Antibody substitutions against a Neptunitalea chrysea sorting domain protein

The target was a secretion system C-terminal sorting domain-containing protein from Neptunitalea chrysea, possibly a single domain of it. The site spanned strands and loops that carried acidic, polar and aromatic side chains, and the binder was an antibody Fv.

Target sequence: MNISQLHTPINYSSDCALGVDVVEGNQTIAVYPNPTSNFITIDTPMDIDYIELYDLTGRKLNTFYTGFEKLPLDCAKGTYLLKMYASVLETKKVVVR

Starting design: VH: DVQLQESGPGLVKPSQSLSLTCSVTGYSITRGGAWNWIRQFPGNKLEWMGYILSGGRTYYNPSLKNRVSITRDTSKNQFFLKLNSVTAEDTARYYCTRLGYVNEYWGQGTLVTVSA VL: DIVMTQSQKFMSTSVGDRVSITCKASQNIANSVAWYQQKPGQSPKLLIYSASSRYTGVPDRFTGSGSGTDFTLTINNMKSEDLADYFCQQDFDPPHTFGAGTKLELK

Structure prediction before any mutation:
């Protein structure tokens, strides 16, 4: 039997374990505008489970389950962390000005 | 049409494990949202037991003291509940659900009785 | 854990009434409240999410209000098919706890 025909894409672009980047390179979640004054758009081909918003002290301010095309950030000016749960887990800094 | 159906034994002896299957048709469990187990006790109290997310990450109710695990088989479009070391207090109707504001689905629920 | 308190276990009402069911969270949960209706022999059905948004197909006589810690489900022009148990649930932080429920009964 010929074993040499078995191969997997070794690059992490396709197979990261938990939150495996089964969708390597094209599973980045884009968030804009950033900076923003009042809302953001979450732009990704992935289905999003939910999104959490944190301040820089680690306090959770909100959880969002829908409305990702125009997500309201009704927060004071400052820097926040957006933790996005999808097939991957991604955290992104968002600036409200 | 999306359908969730619970299945498993209706009677479990104390100290054994309760195992249930949620079979999902019409919607992929790898699509976004949380796939939950929720139980309802005699007297109607509802308890969220935990979920598995579309990417496979799990979260469990701490009140279950690590007795619970939720797993899935994406090739069969099923997710599973295992609850260890059951007692009579685990007697309840068990629901599988997809909680979500746009597409929320519940099974009919299955009654599980824990009795010697 | 976030405790959701529904102080009224039972409420007597009549067809045509305006009924308000309250739910109080043990901490600020923003608008992360859902309301469920459950009729005998049925699974819970989502009525309201994010405190005030109606789920698809829910009649507009059901309205939700509140934010922070105090939340209300209001049924305007109560109908006989609205006799059910009503539960609030928080989805701000796991575990996603439910209130104990409020049962609507006819006078």

Numbering ran sequentially along each chain, without an antibody numbering scheme. All structures and effects on binding were computed, and none was measured.

In the starting model, heavy-chain Arg31 formed a salt bridge with target Asp47, while heavy-chain Gly33 and Ser54 hydrogen-bonded to target Asp49. CDR-H2 also met target Tyr50 and Tyr85, CDR-H3 lay against target Tyr65 and Thr66, and CDR-L3 reached target Lys60 through Thr63 and Tyr65. Each mutant was made from and compared with the working design, meaning the best one so far.

The first mutant carried heavy-chain Gly33Ala, at the CDR-H1 glycine whose backbone bonded to target Asp49. It was strongly disfavored by the calculation. No reliable pose emerged, suggesting that this loop, as it then sat, had trouble accommodating even a methyl group.

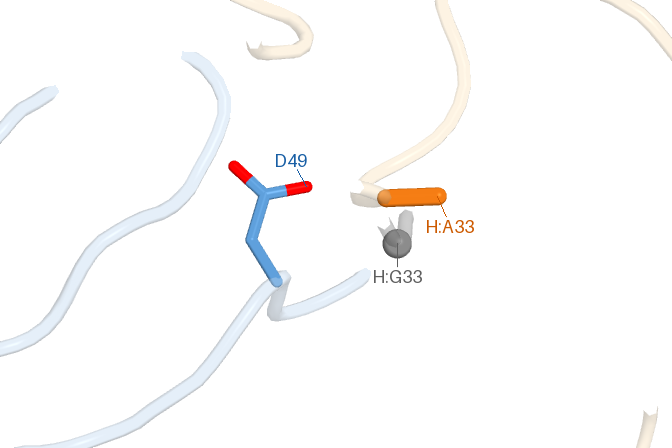
Heavy-chain Gly33Ala is overlaid on the earlier pose near target Asp49, with the old residue gray, the new one orange and the target blue. Only one of the repeated predictions is pictured each time, with dashes for its possible hydrogen bonds; the text follows the consensus of the predictions, so the two can differ.

The second mutant paired heavy-chain Tyr101Arg in CDR-H3 with light-chain Ser50Asn in CDR-L2. The tyrosine had rested against target Tyr65 and Thr66, and the serine had lacked a consistent contact. The calculation favored the pair, which entered the working design. The arginine stayed against target Tyr65, the asparagine grazed target Thr66, and light-chain Asp93 came near the similarly charged target Glu52. These contacts did not explain the gain, and neither substitution was tested alone.

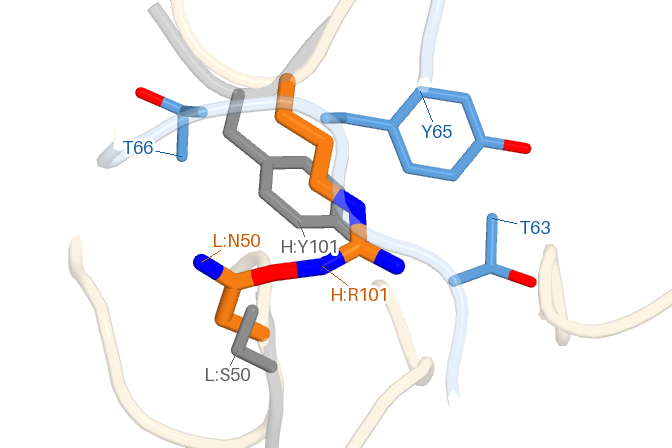
Heavy-chain Tyr101Arg and light-chain Ser50Asn are shown with target Thr63, Tyr65 and Thr66.

Heavy-chain Leu53Phe and Tyr59Asn came next, both in CDR-H2. The leucine had packed against target Tyr50 and Tyr85, which the tyrosine only brushed. This mutant was strongly disfavored and could not be placed with confidence. A rigid ring may have fitted the leucine's space poorly, though removing the tyrosine could also have mattered.

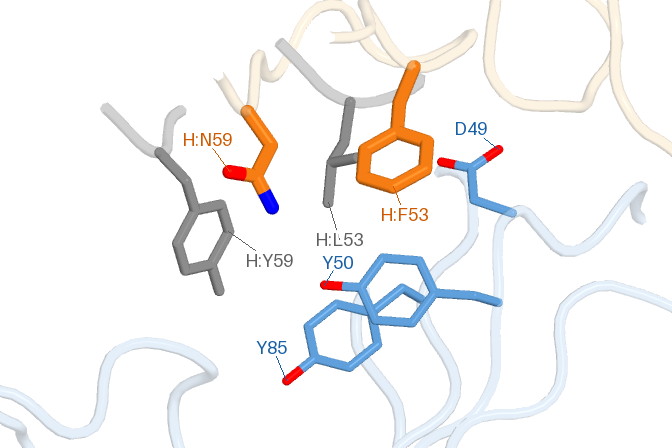
Heavy-chain Leu53Phe and Tyr59Asn appear with target Asp49, Tyr50 and Tyr85.

Heavy-chain Gly55Val altered a CDR-H2 residue in slight contact with target Asp49, Ala86 and Ser87. The calculation disfavored it. Valine made the same faint contacts, but the pose shifted: heavy-chain Tyr51 moved from target Tyr50 to Tyr65, heavy-chain Ala34 joined it there, and heavy-chain Tyr27 lost a hydrogen bond to target Asp47. The side chain seemed to prompt a rearrangement while adding little itself.

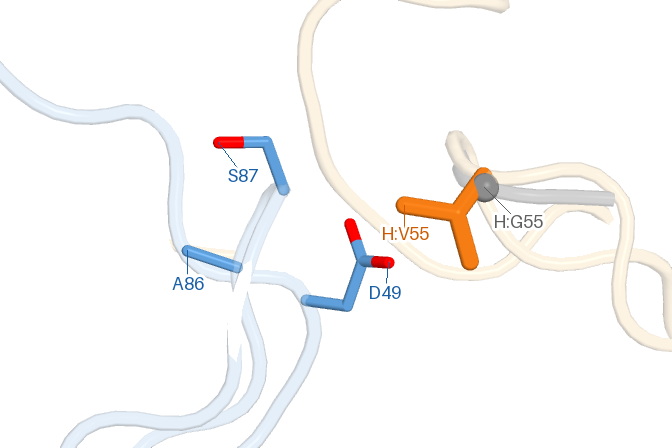
Heavy-chain Gly55Val is shown near target Asp49, Ala86 and Ser87, with the old binder overlaid on the new pose.

Heavy-chain Ser54Tyr was then combined with light-chain His96Tyr. The CDR-H2 serine had bonded to target Asp49 through both backbone and side chain, and to the backbone of target Ala86, while the CDR-L3 histidine had grazed target Tyr65. The pair was strongly disfavored and gave no dependable pose. Replacing a compact, well-bonded serine with a large ring was a plausible cause, though it was not isolated.

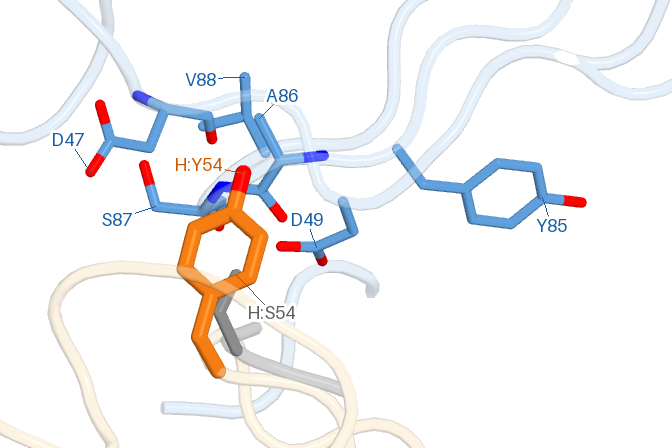
Heavy-chain Ser54Tyr is overlaid on the earlier pose among target Asp47, Asp49 and Tyr85 through Val88.

Heavy-chain Gly55Gln returned to the glycine beside target Asp49, Ala86 and Ser87. It was disfavored by the calculation. Glutamine only skimmed those residues, heavy-chain Tyr51 again traded target Tyr50 for Tyr65, and heavy-chain Ala34 gained packing on that ring as heavy-chain Arg101 lost it. As with valine, the shift apparently cost more than it returned in this background.

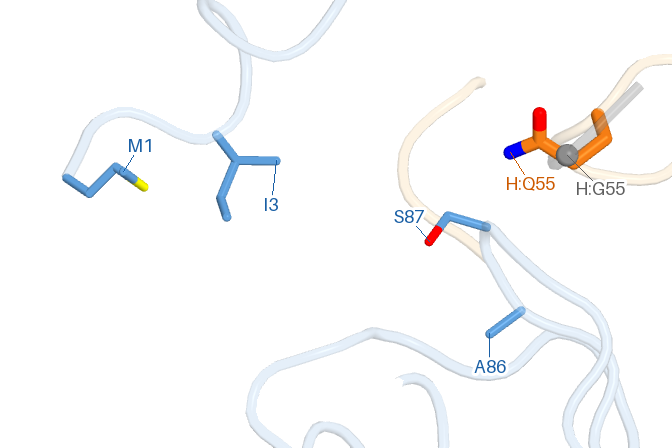
Heavy-chain Gly55Gln is shown with target Met1, Ile3, Ala86 and Ser87.

Light-chain Ser32His changed a CDR-L1 residue that lightly touched target Asn62 and Thr63. The calculation strongly disfavored it and left the pose uncertain. There may have been too little room for a ring against this target strand.

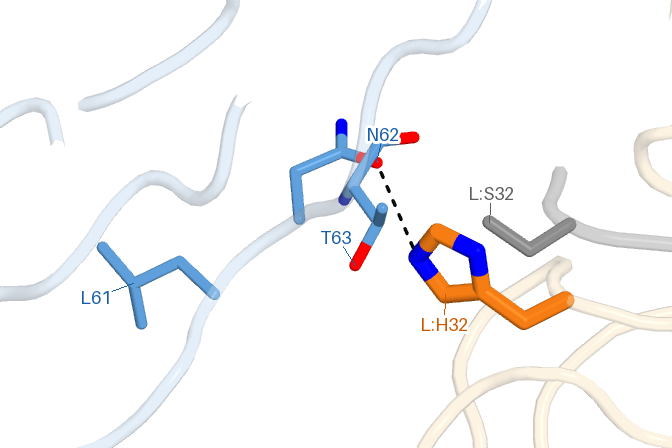
Light-chain Ser32His appears beside target Leu61, Asn62 and Thr63.

The next mutant carried light-chain Tyr49His and Asp93Glu. The framework tyrosine had brushed target Thr66, and the CDR-L3 aspartate had formed a salt bridge with target Lys60 while lying near target Glu52. The mutant was disfavored. Histidine bonded to target Thr66 and packed against it and Gly67, but glutamate failed to keep the salt bridge, and the pose shifted much as with heavy-chain Gly55Gln. Either change may have outweighed the new bond, and conserving the charge had not conserved the contact.

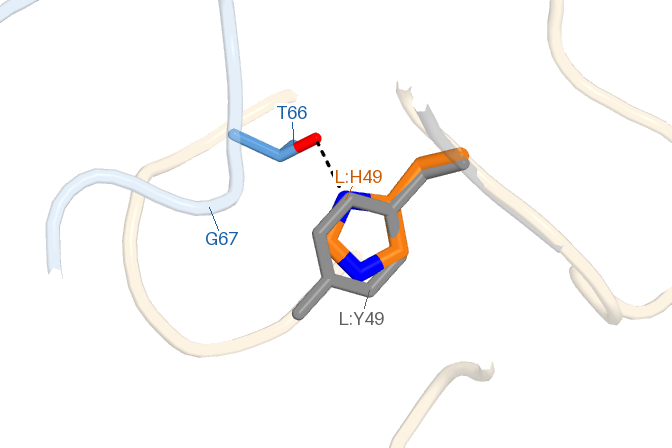
Light-chain Tyr49His is shown with target Thr66 and Gly67, with the old binder overlaid on the new pose.

Heavy-chain Gly33Arg and Gly55Leu were tried with light-chain Asp93Gln. The first glycine had bonded to target Asp49, the second had grazed target Asp49, Ala86 and Ser87, and the aspartate had paired with target Lys60. The combination was strongly disfavored, with no trustworthy pose. Added bulk at the glycines and the lost charge could each have contributed.

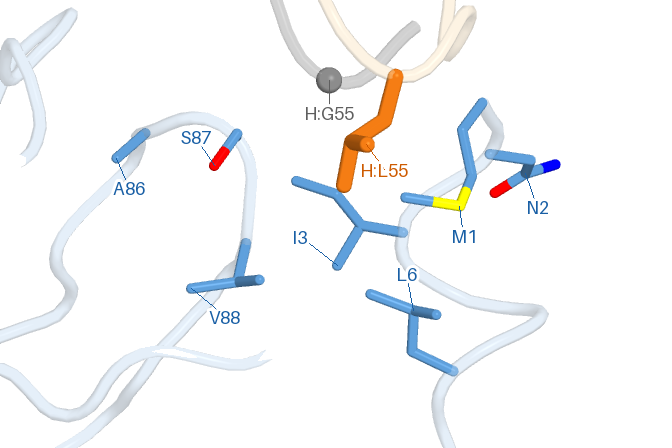
Heavy-chain Gly55Leu is overlaid on the earlier pose near target Met1 through Ile3, Leu6 and Ala86 through Val88.

Heavy-chain Gly55Gln and Val102Ser were tried with light-chain Asn31Thr. The glycine had grazed target Asp49, Ala86 and Ser87, the CDR-H3 valine had packed against target Thr66, and the CDR-L1 asparagine had just reached target Asn62. The calculation strongly favored this mutant, and all three substitutions were carried forward. Glutamine hydrogen-bonded to target Asp49 and threonine to target Asn62, while serine sat loosely by target Thr66 and Glu69.

The pose shifted, bringing heavy-chain Ala34 and Tyr51 onto target Tyr65 at the expense of hydrogen bonds to target Tyr50 and Asp47. Similar shifts had accompanied disfavored mutants, and the glutamine alone had been disfavored. The gain therefore probably depended on one or both of its partners, perhaps because they suited the shifted arrangement.

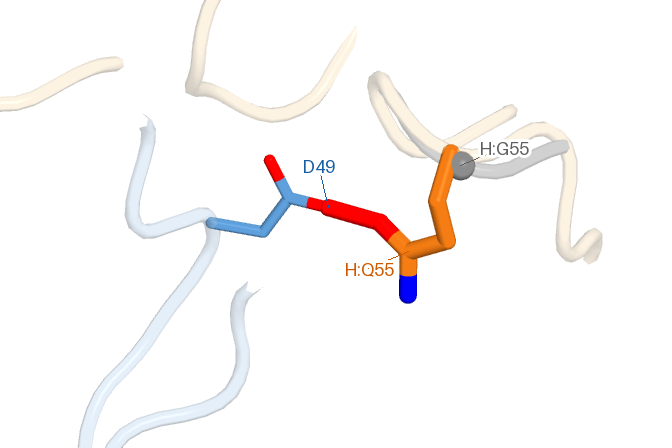
Heavy-chain Gly55Gln is shown with target Asp49, with the old binder overlaid on the new pose.

Light-chain Asp91Leu replaced a CDR-L3 residue lying against target Tyr65. It was favored by the calculation and joined the working design. Leucine packed against the same ring, although light-chain Ser32 lost a hydrogen bond to target Asn62. The likely benefit was removing a charge from an aromatic contact, since a carboxylate is costly to strip of water.

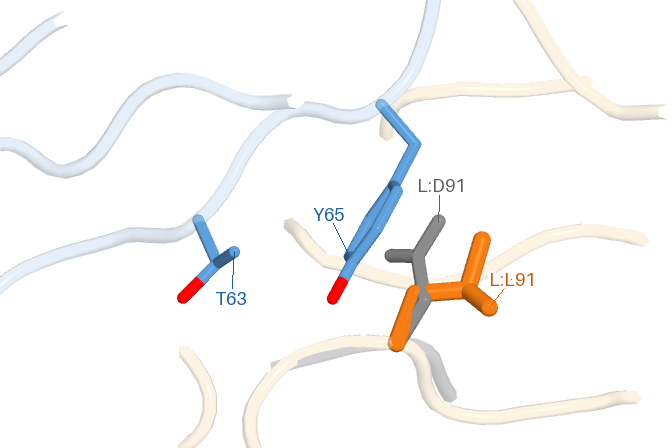
Light-chain Asp91Leu appears with target Thr63 and Tyr65.

Heavy-chain Leu53Ile and Arg101Trp were combined with light-chain Ser32Gly. By then the leucine lay against target Asp49 and Tyr50, and the serine bonded to the backbone of target Thr63. The arginine bonded to the backbone of target Ile42, packed against target Phe68, and used its own backbone to hold target Thr66, Gly67 and Phe68. The mutant was disfavored. Tryptophan kept those main-chain bonds and packed against target Ile42, Thr44, Ile48 and Phe68, but the bonds to target Ile42 and Thr63 disappeared, as did one from heavy-chain Ser102 to target Glu69. Isoleucine also lost target Tyr50. The added packing apparently could not offset these losses.

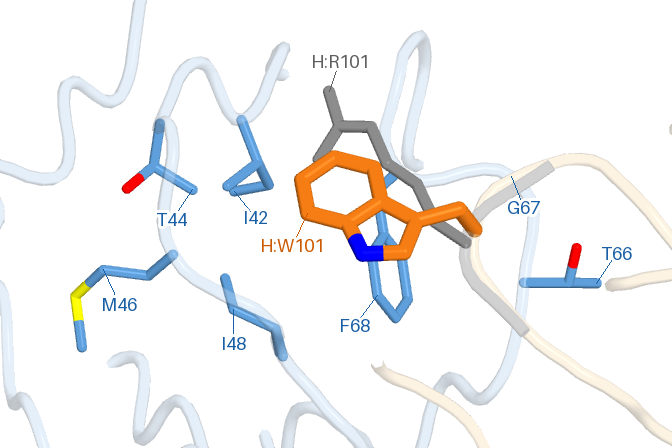
Heavy-chain Arg101Trp is shown among target Ile42, Thr44, Met46, Ile48 and Thr66 through Phe68.

Another mutant joined heavy-chain Gly33Tyr and Ser54Pro with light-chain Ser32Thr. Both heavy-chain residues had bonded to target Asp49, and the light-chain serine to the backbone of target Thr63. The calculation strongly disfavored it and found no convincing pose. Proline lacks both serine's hydroxyl and its backbone amide hydrogen, so it may have undone the hold on target Asp49, though either other substitution could have caused crowding.

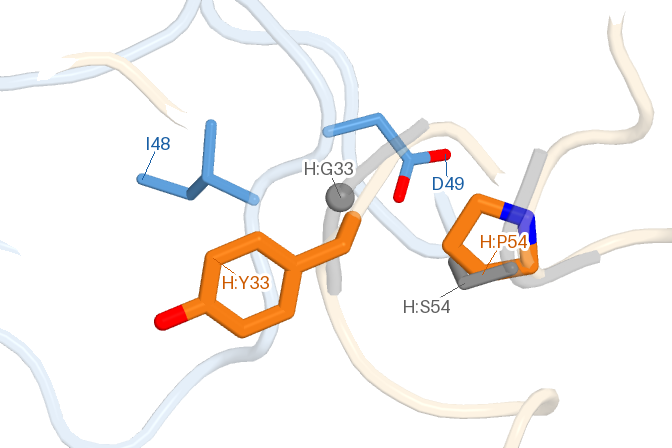
Heavy-chain Gly33Tyr and Ser54Pro are overlaid on the earlier pose beside target Ile48 and Asp49.

Heavy-chain Gly33Gln and Gly100Tyr replaced glycines whose backbones bonded to target Asp49 and Thr66, respectively. The pair was disfavored. Glutamine kept its backbone bond, so a side chain could be accommodated there in this background. Tyrosine packed against target Tyr65 but lost the bond to Thr66, and neighboring heavy-chain Arg101 lost its bonds to target Ile42 and Phe68. A disturbed CDR-H3 was a likely contributor.

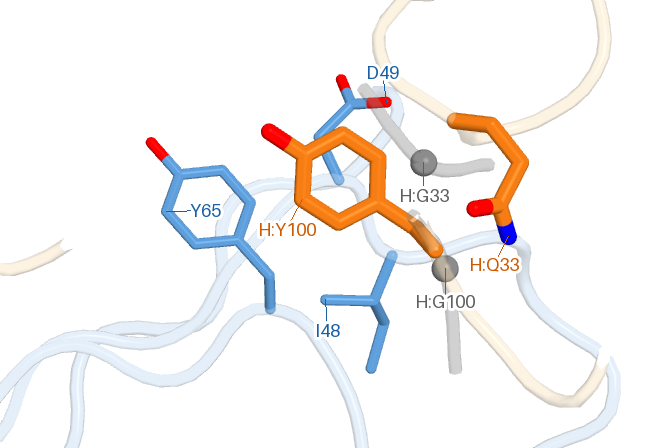
Heavy-chain Gly100Tyr and Gly33Gln appear with target Ile48, Asp49 and Tyr65.

Light-chain Leu91His revisited the residue resting against target Tyr65. The calculation was essentially indifferent, and leucine was retained. Histidine packed against the same ring, supporting the idea that the earlier gain came from removing the negative charge more than from leucine's particular shape.

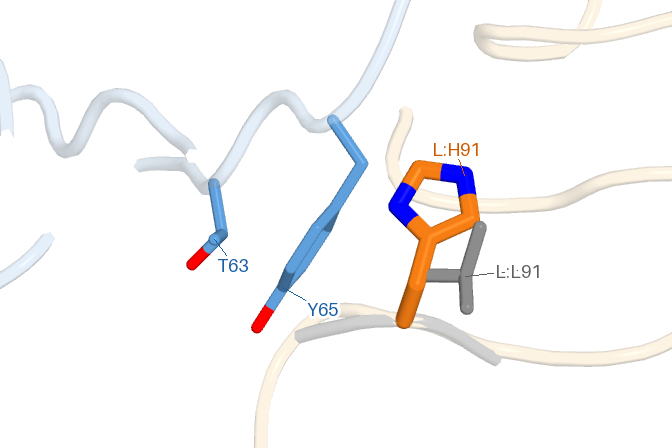
Light-chain Leu91His is shown with target Thr63 and Tyr65.

Heavy-chain Tyr59Leu changed a residue in marginal contact with target Tyr50. It was neither favored nor disfavored, so tyrosine stayed. Leucine made no persistent contact, while light-chain His96 gained a hydrogen bond to target Tyr65. The substituted position appeared peripheral in this pose.

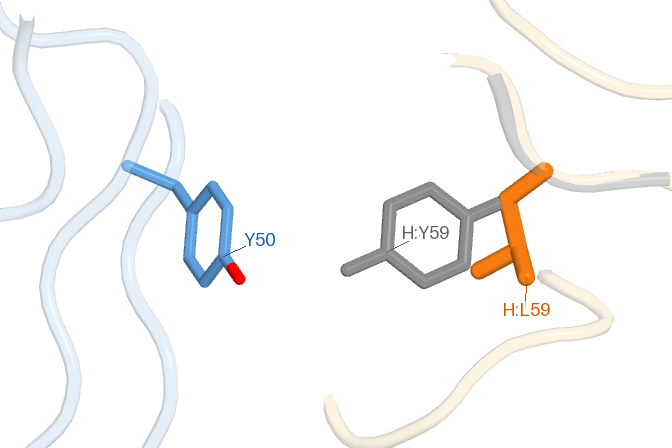
Heavy-chain Tyr59Leu appears near target Tyr50.

Heavy-chain Gly100Lys altered the CDR-H3 glycine bonded to target Thr66. It was strongly disfavored by the calculation. Lysine only brushed target Tyr65 and Thr66, heavy-chain Arg101 lost its bonds to target Ile42 and Phe68, and light-chain Asn50 came away from target Pro72. The same hydrogen bonds had gone with tyrosine here, suggesting that the loop relied on glycine's size or flexibility.

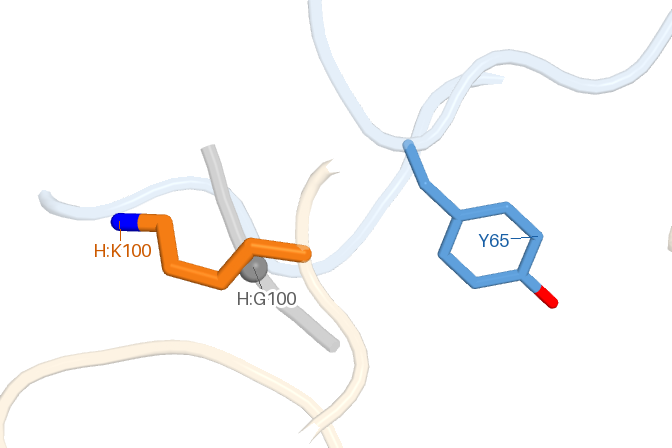
Heavy-chain Gly100Lys is shown by target Tyr65, with the old binder overlaid on the new pose.

Heavy-chain Thr30Gln changed a CDR-H1 residue with no regular target contact. The result was about neutral, and threonine was kept. Glutamine found no partner either, and the loss of the bond between heavy-chain Ser102 and target Glu69 had little apparent effect.

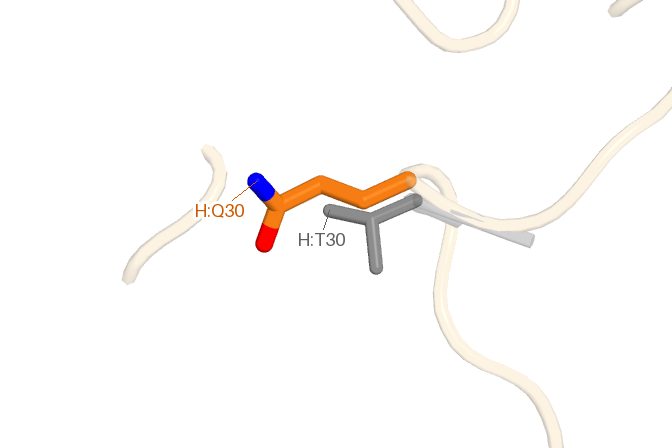
Heavy-chain Thr30Gln is shown with no target residue close enough to draw.

The best design overall carried heavy-chain Gly55Gln, Tyr101Arg and Val102Ser with light-chain Asn31Thr, Ser50Asn and Asp91Leu. The calculation strongly favored it over the start, and its interface was predicted with confidence.

Final design: VH: DVQLQESGPGLVKPSQSLSLTCSVTGYSITRGGAWNWIRQFPGNKLEWMGYILSQGRTYYNPSLKNRVSITRDTSKNQFFLKLNSVTAEDTARYYCTRLGRSNEYWGQGTLVTVSA VL: DIVMTQSQKFMSTSVGDRVSITCKASQNIATSVAWYQQKPGQSPKLLIYNASSRYTGVPDRFTGSGSGTDFTLTINNMKSEDLADYFCQQLFDPPHTFGAGTKLELK

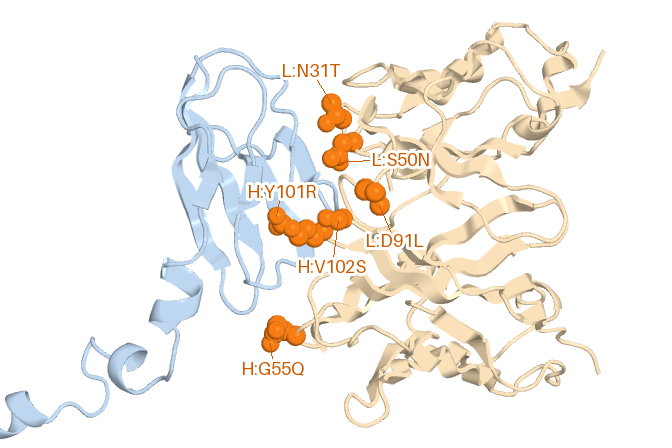
The whole final complex is shown with the target pale blue, the binder pale orange and the side chains changed from the start as orange spheres.

Taken together, the predictions favored a binder that held three neighboring parts of the target. At target Asp47 and Asp49, they favored a positive heavy-chain Arg31 and small hydrogen-bonding residues at heavy-chain Gly32, Gly33 and Ser54, with Leu53 packing alongside. At the target loop from Tyr65 to Phe68, they favored uncharged neighbors for the tyrosine ring, namely heavy-chain Ala34, Tyr51 and Leu99, light-chain His96, and leucine or histidine at light-chain position 91. Heavy-chain Gly100 and Arg101 supplied backbone bonds along that loop, with polar heavy-chain Ser102 and light-chain Asn50 nearby. From target Lys60 to Thr63, the favored arrangement used small hydroxyl residues at light-chain Thr31 and Ser32, an aromatic light-chain Phe92, and a salt bridge from light-chain Asp93.

The predictions argued against enlarging heavy-chain Gly33, heavy-chain Gly100 or light-chain Ser32, and against aspartate at light-chain position 91. Replacements of heavy-chain Leu53, heavy-chain Ser54 and light-chain Asp93 were also disfavored, though only tested in combinations, while heavy-chain positions 30 and 59 each tolerated a change without gain. Glutamine at heavy-chain position 55, which ended up against target Ser87, was favored only together with heavy-chain Ser102 and light-chain Thr31, so the predictions supported keeping those three as a set.